Researcher: The target is an RNase A-like domain-containing protein from Enterobacterales, possibly just one domain of it, and the binder is a nanobody.

Target: MARHIGQTDEQMIARLGVPKAPARASTFYNIRHAELLISDALSVKGHQIESALKYMQPGSRLRLDHRFNISTGRYIDKGTTSFKKSFGLRVIIEAKKLGDKTYYIVTAYPVP

Starting nanobody: EVQLVESGGGLVQAGGSLRLSCVASGIDLSKSLLAWYRQPPGNERDWVATILGGRTAYADSVKGRFTVSRDNAKNTLYLQMNSLEPEDTATYYCWDRRKNIWGQGTLVTVSS

Predicted complex (target, then binder):
Amino acid sequence: MARHIGQTDEQMIARLGVPKAPARASTFYNIRHAELLISDALSVKGHQIESALKYMQPGSRLRLDHRFNISTGRYIDKGTTSFKKSFGLRVIIEAKKLGDKTYYIVTAYPVP
Amino acid sequence: EVQLVESGGGLVQAGGSLRLSCVASGIDLSKSLLAWYRQPPGNERDWVATILGGRTAYADSVKGRFTVSRDNAKNTLYLQMNSLEPEDTATYYCWDRRKNIWGQGTLVTVSS
Repeated sequence: MARHIGQTDEQMIARLGVPKAPARASTFYNIRHAELLISDALSVKGHQIESALKYMQPGSRLRLDHRFNISTGRYIDKGTTSFKKSFGLRVIIEAKKLGDKTYYIVTAYPVP
Repeated sequence: EVQLVESGGGLVQAGGSLRLSCVASGIDLSKSLLAWYRQPPGNERDWVATILGGRTAYADSVKGRFTVSRDNAKNTLYLQMNSLEPEDTATYYCWDRRKNIWGQGTLVTVSS
């Protein structure tokens, strides 16, 4: 998550300049805003998460994509020069125990 | 049926204060993720502040000068703006996550 919080233009451009660079770099505006957006998304998807975790093997991961009509942060695509506002949020969670409905957040980041 | 209505904008001198209100009808704000955004003349909407429960987050440019709060009994979101600067001139919008809607905005003009 540190790679997605409050990053400067230079930091994100550097992430895209390496041989195994991702297709996109993204960042939340700051950690406090990120925490509120993630908390809201997990609350809204609470029943979905609980139902999925009932049958997930420990260590398996679930991708949660959540859309807003407000900006969640900033991003830049590899091979482009313009930063854009993101309106999506991706949260990756990992199951702790089969049937236990507990998990931890692996990562979260803004998406377009 | 569902509306957010901002009010409290106006003309104020630099260093002054204003309190914006966002009154909701047709929806209960008490547990929603709520935010203020502002749109300076000729620019895109920028994030200002977000509130969820008792937790708040602020854009760096307004931290320490602006306070977001909610009065559940009045179903109203507030933005207290102190130490206003000409750069704070914008139309201010409230936003509600549960219905994913914006208000129509209230104009704040800060003269130097």

Where is the site?

Modeller: It spans the target's helical residues from R32 to V44, loop residues Y29, N30 and F68 to S71, and K85 on a strand. Numbering is sequential along each chain, not an antibody scheme. All structures and binding effects here are computed, not measured.

Researcher: Take L to I at position 52, in CDR2. The leucine rests against target S39 and D40.

Modeller: That is predicted to destabilize the complex greatly, leaving no reliable binding mode. Isoleucine branches nearer the backbone, which may spoil the fit.

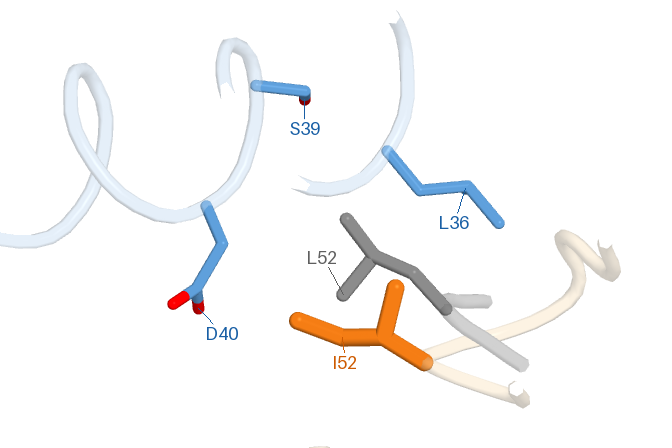
L to I at position 52 near target L36, S39 and D40, with the old side chain gray, the new orange and target residues blue. Throughout, dashed lines are the polar contacts of just the one model drawn; the text goes by what most predictions agree on, which may be fewer bonds.

Researcher: What about A to T at position 57 with W to D at position 95? The alanine contacts target R32, H33 and L36; the CDR3 tryptophan lies against target N69 and I70, hydrogen-bonding to N69.

Modeller: The pair is expected to hurt badly, and docking becomes uncertain. Crowding at 57 or a charge beside nonpolar target I70 could be responsible.

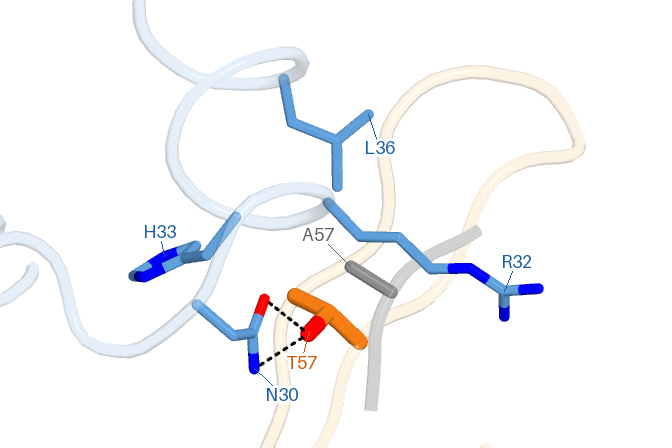
A to T at position 57, with target N30, R32, H33 and L36.

Researcher: And L to H at position 33 with R to F at position 55? The CDR1 leucine touches target D40; the arginine leans on target L36 and hydrogen-bonds to S39.

Modeller: Binding is far less likely, by the model, with no dependable placement. Phenylalanine cannot supply that hydrogen bond, but either mutation could be the cause.

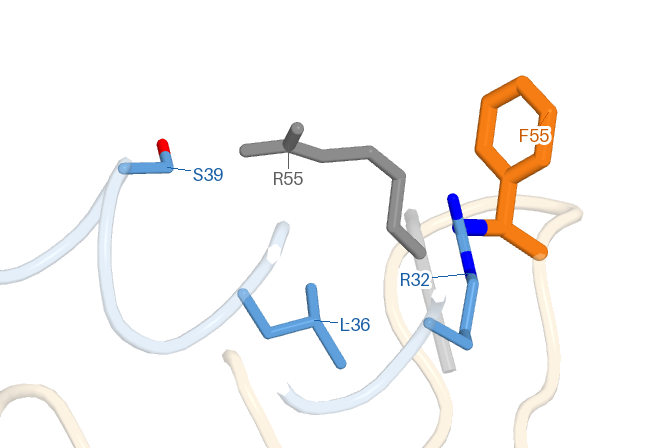
R to F at position 55, with target R32, L36 and S39.

Researcher: Consider T to D at positions 50 and 56. Binder T50 hydrogen-bonds to target H33 and contacts H33 and L36; T56 only grazes target R32 and L36.

Modeller: Strong destabilization is predicted, with no settled arrangement. Shielding carboxylates from water beside target L36 is plausibly costly.

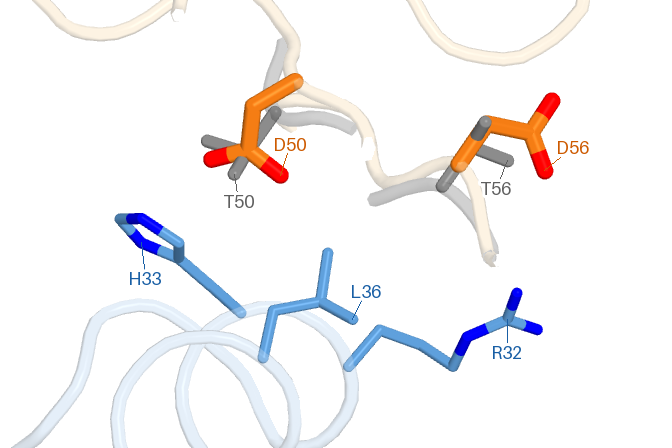
T to D at positions 50 and 56, overlaid on the lead's pose, with target R32, H33 and L36.

Researcher: Suppose T to P at position 56, at the interface's edge, accompanies A to T at position 57, against the target helix.

Modeller: This design is much less likely to bind, by the model, and its position is unresolved. Proline may distort the backbone, or threonine may be too bulky.

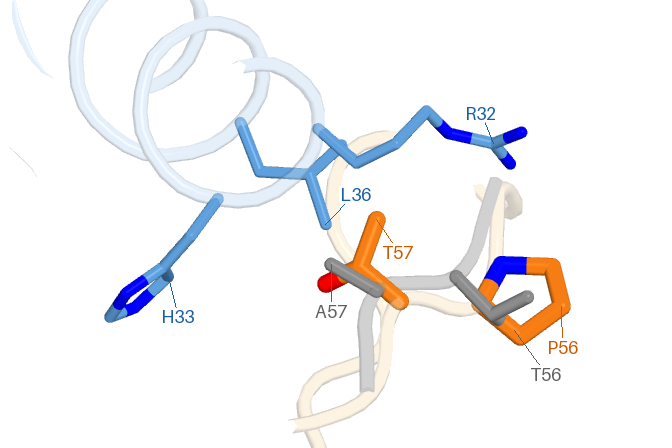
T to P at position 56 and A to T at position 57, overlaid on the lead's pose, with target R32, H33 and L36.

Researcher: How does A to S at position 57 fare alone, where the methyl meets target R32, H33 and L36?

Modeller: It is expected to hurt severely, with no credible docking. Serine adds just a hydroxyl, suggesting a tight spot that dislikes extra size or polarity.

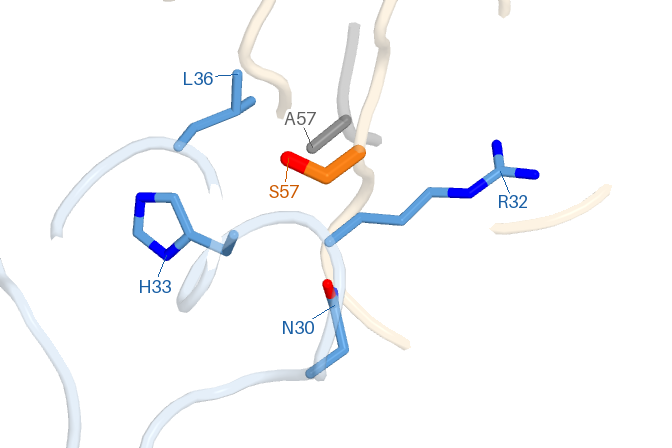
A to S at position 57, with target N30, R32, H33 and L36.

Researcher: At those same helix-facing residues, what of T to Q at position 56 and A to Y at position 57?

Modeller: They are predicted to destabilize the complex sharply, and no clear placement emerges. Tyrosine probably lacks room, though glutamine's share is unknown.

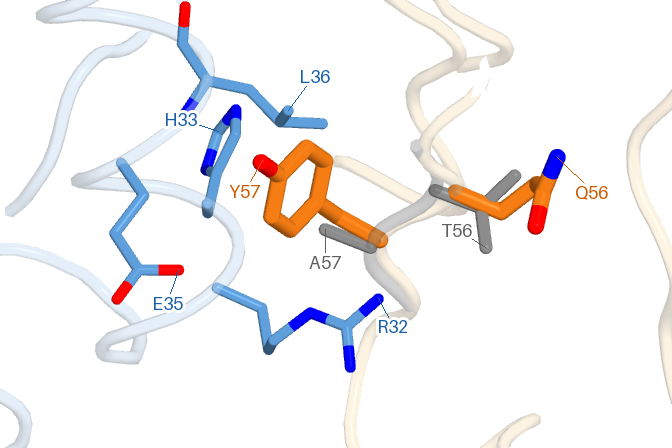
T to Q at position 56 and A to Y at position 57, overlaid on the lead's pose, with target R32, H33, E35 and L36.

Researcher: And L to A at position 52, shortening the side chain that meets target S39 and D40?

Modeller: That is expected to hurt, though less than isoleucine, and the pose is again uncertain. Leucine's reach and shape both seem to matter.

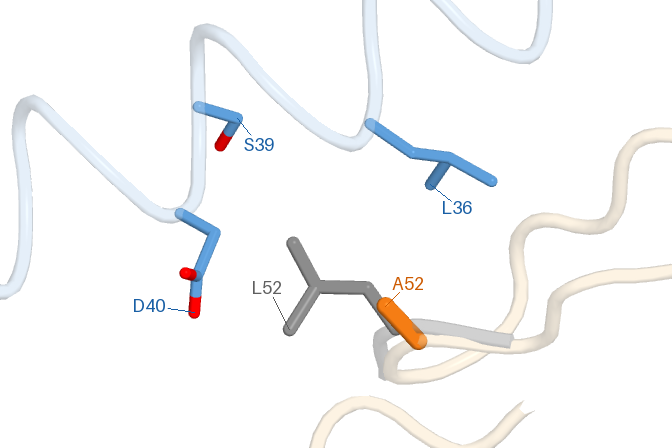
L to A at position 52, with target L36, S39 and D40.

Researcher: Take I to N at position 51 with W to F at position 95. The isoleucine brushes target L36; the tryptophan has its hydrogen bond to target N69 and contacts N69 and I70.

Modeller: Together they are predicted to stabilize the complex, making this the current lead. Binder F95 keeps both contacts without the hydrogen bond, and N51 stays peripheral. Binder L52 gains target L36 and R97 bonds to target R67's backbone, while hydrogen bonds from binder R55 and N100 disappear. The smaller ring may seat better, but neither mutation is isolated.

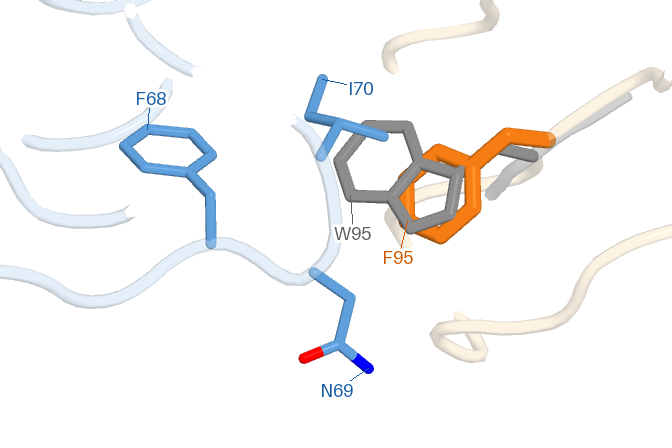
W to F at position 95, with target F68, N69 and I70.

Researcher: On that lead, what about R to H at position 97? This CDR3 arginine salt-bridges target D40, hydrogen-bonds to H66 and R67's backbone, and contacts F68.

Modeller: By the model, binding becomes far less likely. Histidine lies against target F68 and N69, hydrogen-bonding with N69, while binder R98 takes over target D40. Binder D46 loses its salt bridge to target K85. The ring may fit awkwardly while giving up arginine's bonds.

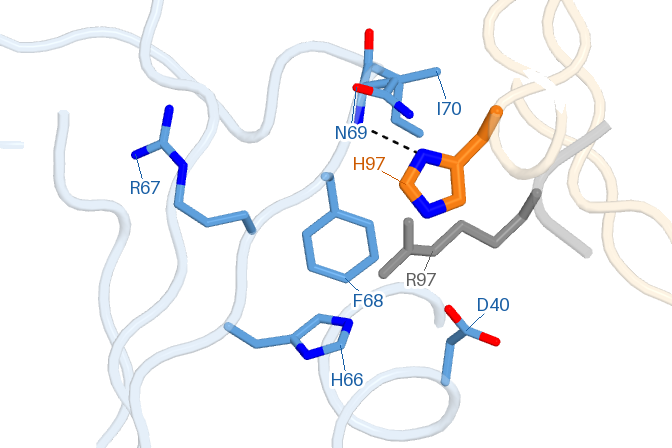
R to H at position 97, with target D40 and H66 to I70.

Researcher: And R to A at position 97, replacing the same arginine and its contacts?

Modeller: This is expected to help, and becomes the current lead, retaining N51 and F95. Alanine's backbone hydrogen-bonds to target N69. Binder L33 moves from target D40 to F68 and I70, binder T50 reaches I70 as Y37 leaves it, and binder R98 pairs with target D40. The K85 bridge from binder D46 goes here too. A small side chain perhaps lets the target loop nestle closer.

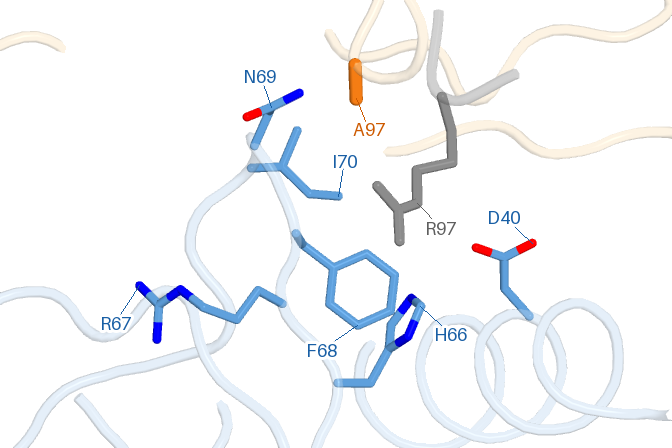
R to A at position 97, with target D40 and H66 to I70.

Researcher: Consider L to F at position 52 with Y to D at position 58. The leucine now contacts target L36 and D40; the tyrosine's backbone hydrogen-bonds to target N30.

Modeller: The prediction is heavy destabilization. Binder D58 and D60 gain salt bridges to target R32, but F52 hardly reaches target L36 and D40, and binder T50 loses I70. The added charge pairs apparently cannot offset poorer packing.

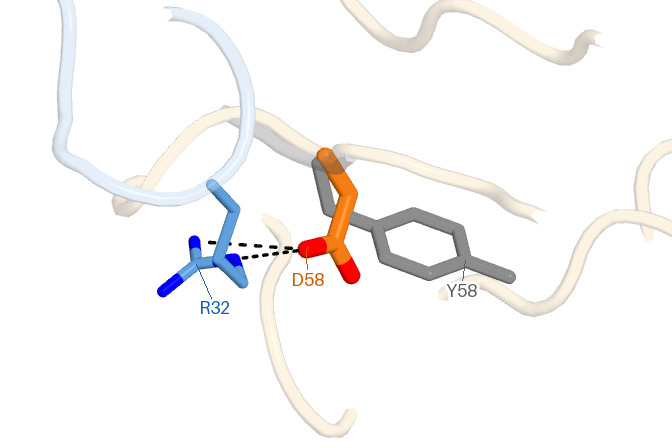
Y to D at position 58, with target R32.

Researcher: What of A to N at position 57, which in the current lead contacts target R32 and H33?

Modeller: It is expected to hurt greatly, with no trustworthy docking. Like serine, asparagine adds size and polarity where space seems scarce.

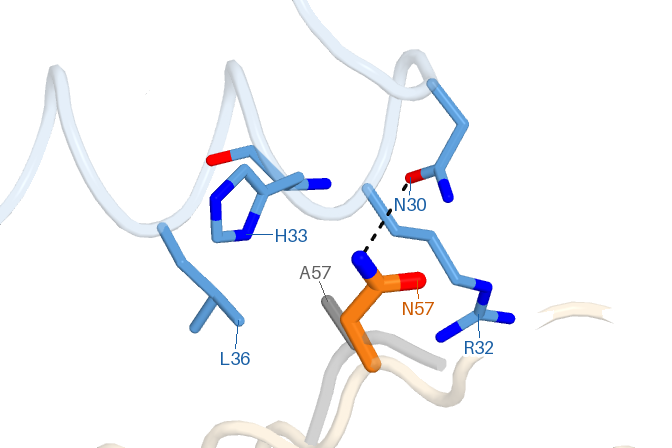
A to N at position 57, with target N30, R32, H33 and L36.

Researcher: And A to Y at position 57 by itself, facing the same residues?

Modeller: The model makes binding much less likely and cannot place the nanobody reliably. The ring probably crowds the helix.

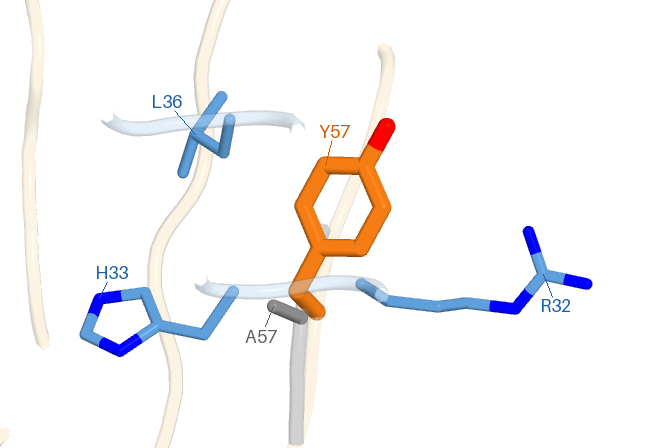
A to Y at position 57, with target R32, H33 and L36.

Researcher: Take L to D at position 33, where leucine now sits against target F68 and I70.

Modeller: Severe destabilization is predicted, without a well-defined pose. Aspartate would put a charge against a nonpolar patch and near acidic target D40, both likely unfavorable.

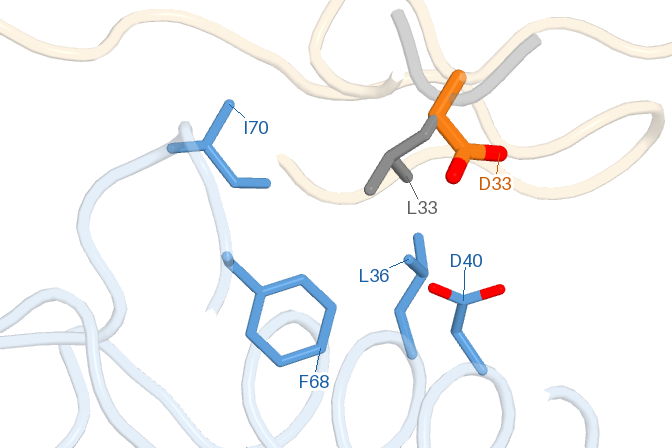
L to D at position 33, overlaid on the lead's pose, with target L36, D40, F68 and I70.

Researcher: How about Y to T at position 58 with R to Q at position 98? The tyrosine has its backbone bond to target N30, and the arginine salt-bridges target D40.

Modeller: They are expected to hurt a great deal. Threonine keeps the backbone bond, but glutamine merely skims target N69. Losing the salt bridge is a plausible cause, although the tyrosine ring may also matter.

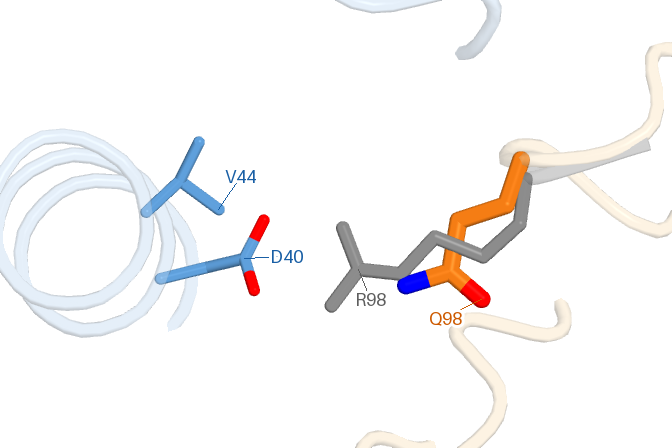
R to Q at position 98, with target D40 and V44.

Researcher: And T to R at position 56 with F to H at position 95? The threonine grazes target L36; the phenylalanine covers target N69 and I70.

Modeller: That design is less likely to bind, by the model. Arginine stays marginal, while histidine keeps only target N69. Binder L33 also loses target I70, though A35 and Y37 pick it up. A more polar ring may suit I70 less well.

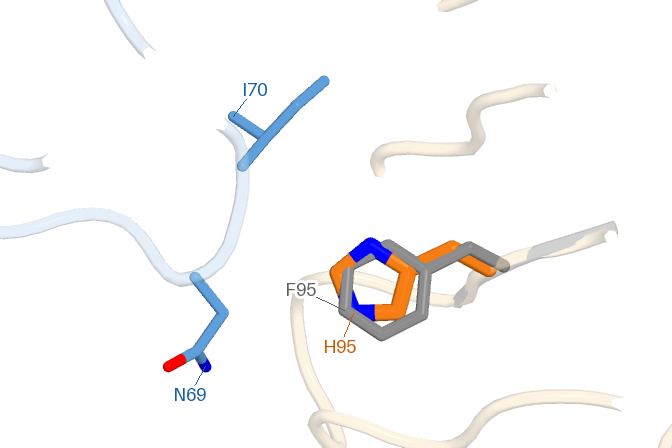
F to H at position 95, with target N69 and I70.

Researcher: What about T to I at position 50 with A to H at position 97? The threonine hydrogen-bonds to target H33 and contacts H33, L36 and I70; the alanine's backbone bonds to target N69.

Modeller: These are predicted to destabilize the complex. Isoleucine contacts target L36, L37 and I70 but leaves H33, histidine settles against target F68 and N69, and binder Y37 stops hydrogen-bonding to target S71. Lost hydrogen bonds or renewed bulk at 97 could explain it.

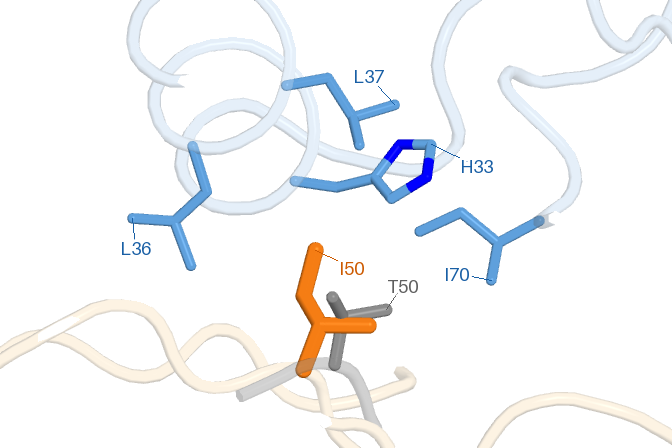
T to I at position 50, with target H33, L36, L37 and I70.

Researcher: Which design is best overall?

Modeller: The one with I to N at position 51, W to F at position 95 and R to A at position 97. It is far more likely to bind than the start, by the model, and its interface is confidently predicted.

Final nanobody: EVQLVESGGGLVQAGGSLRLSCVASGIDLSKSLLAWYRQPPGNERDWVATNLGGRTAYADSVKGRFTVSRDNAKNTLYLQMNSLEPEDTATYYCFDARKNIWGQGTLVTVSS

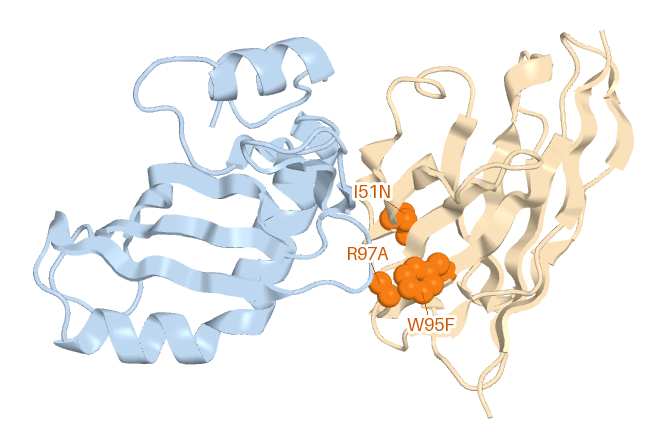
The final complex, with the target pale blue, the binder pale orange and the changed side chains as orange spheres.

Researcher: So what does this target want?

Modeller: The predictions favor nonpolar binder residues around target I70: leucine at 33 and phenylalanine at 95, the latter supported only alongside N51. Alanine at 97 beats arginine and histidine. Along the target helix, they favor alanine at binder 57, leucine at 52, threonine at 50 for its bond to target H33, and arginine at 98 opposite target D40, though the evidence for 50 and 98 comes from paired mutations. Binder framework residues Y37, E44 and W47 also hold target S71, K85 and H33, respectively, but are never varied. The predictions argue against anything larger than alanine at 57, reshaping leucine 52, placing a negative charge against target F68 and I70, or trading close packing for extra salt bridges.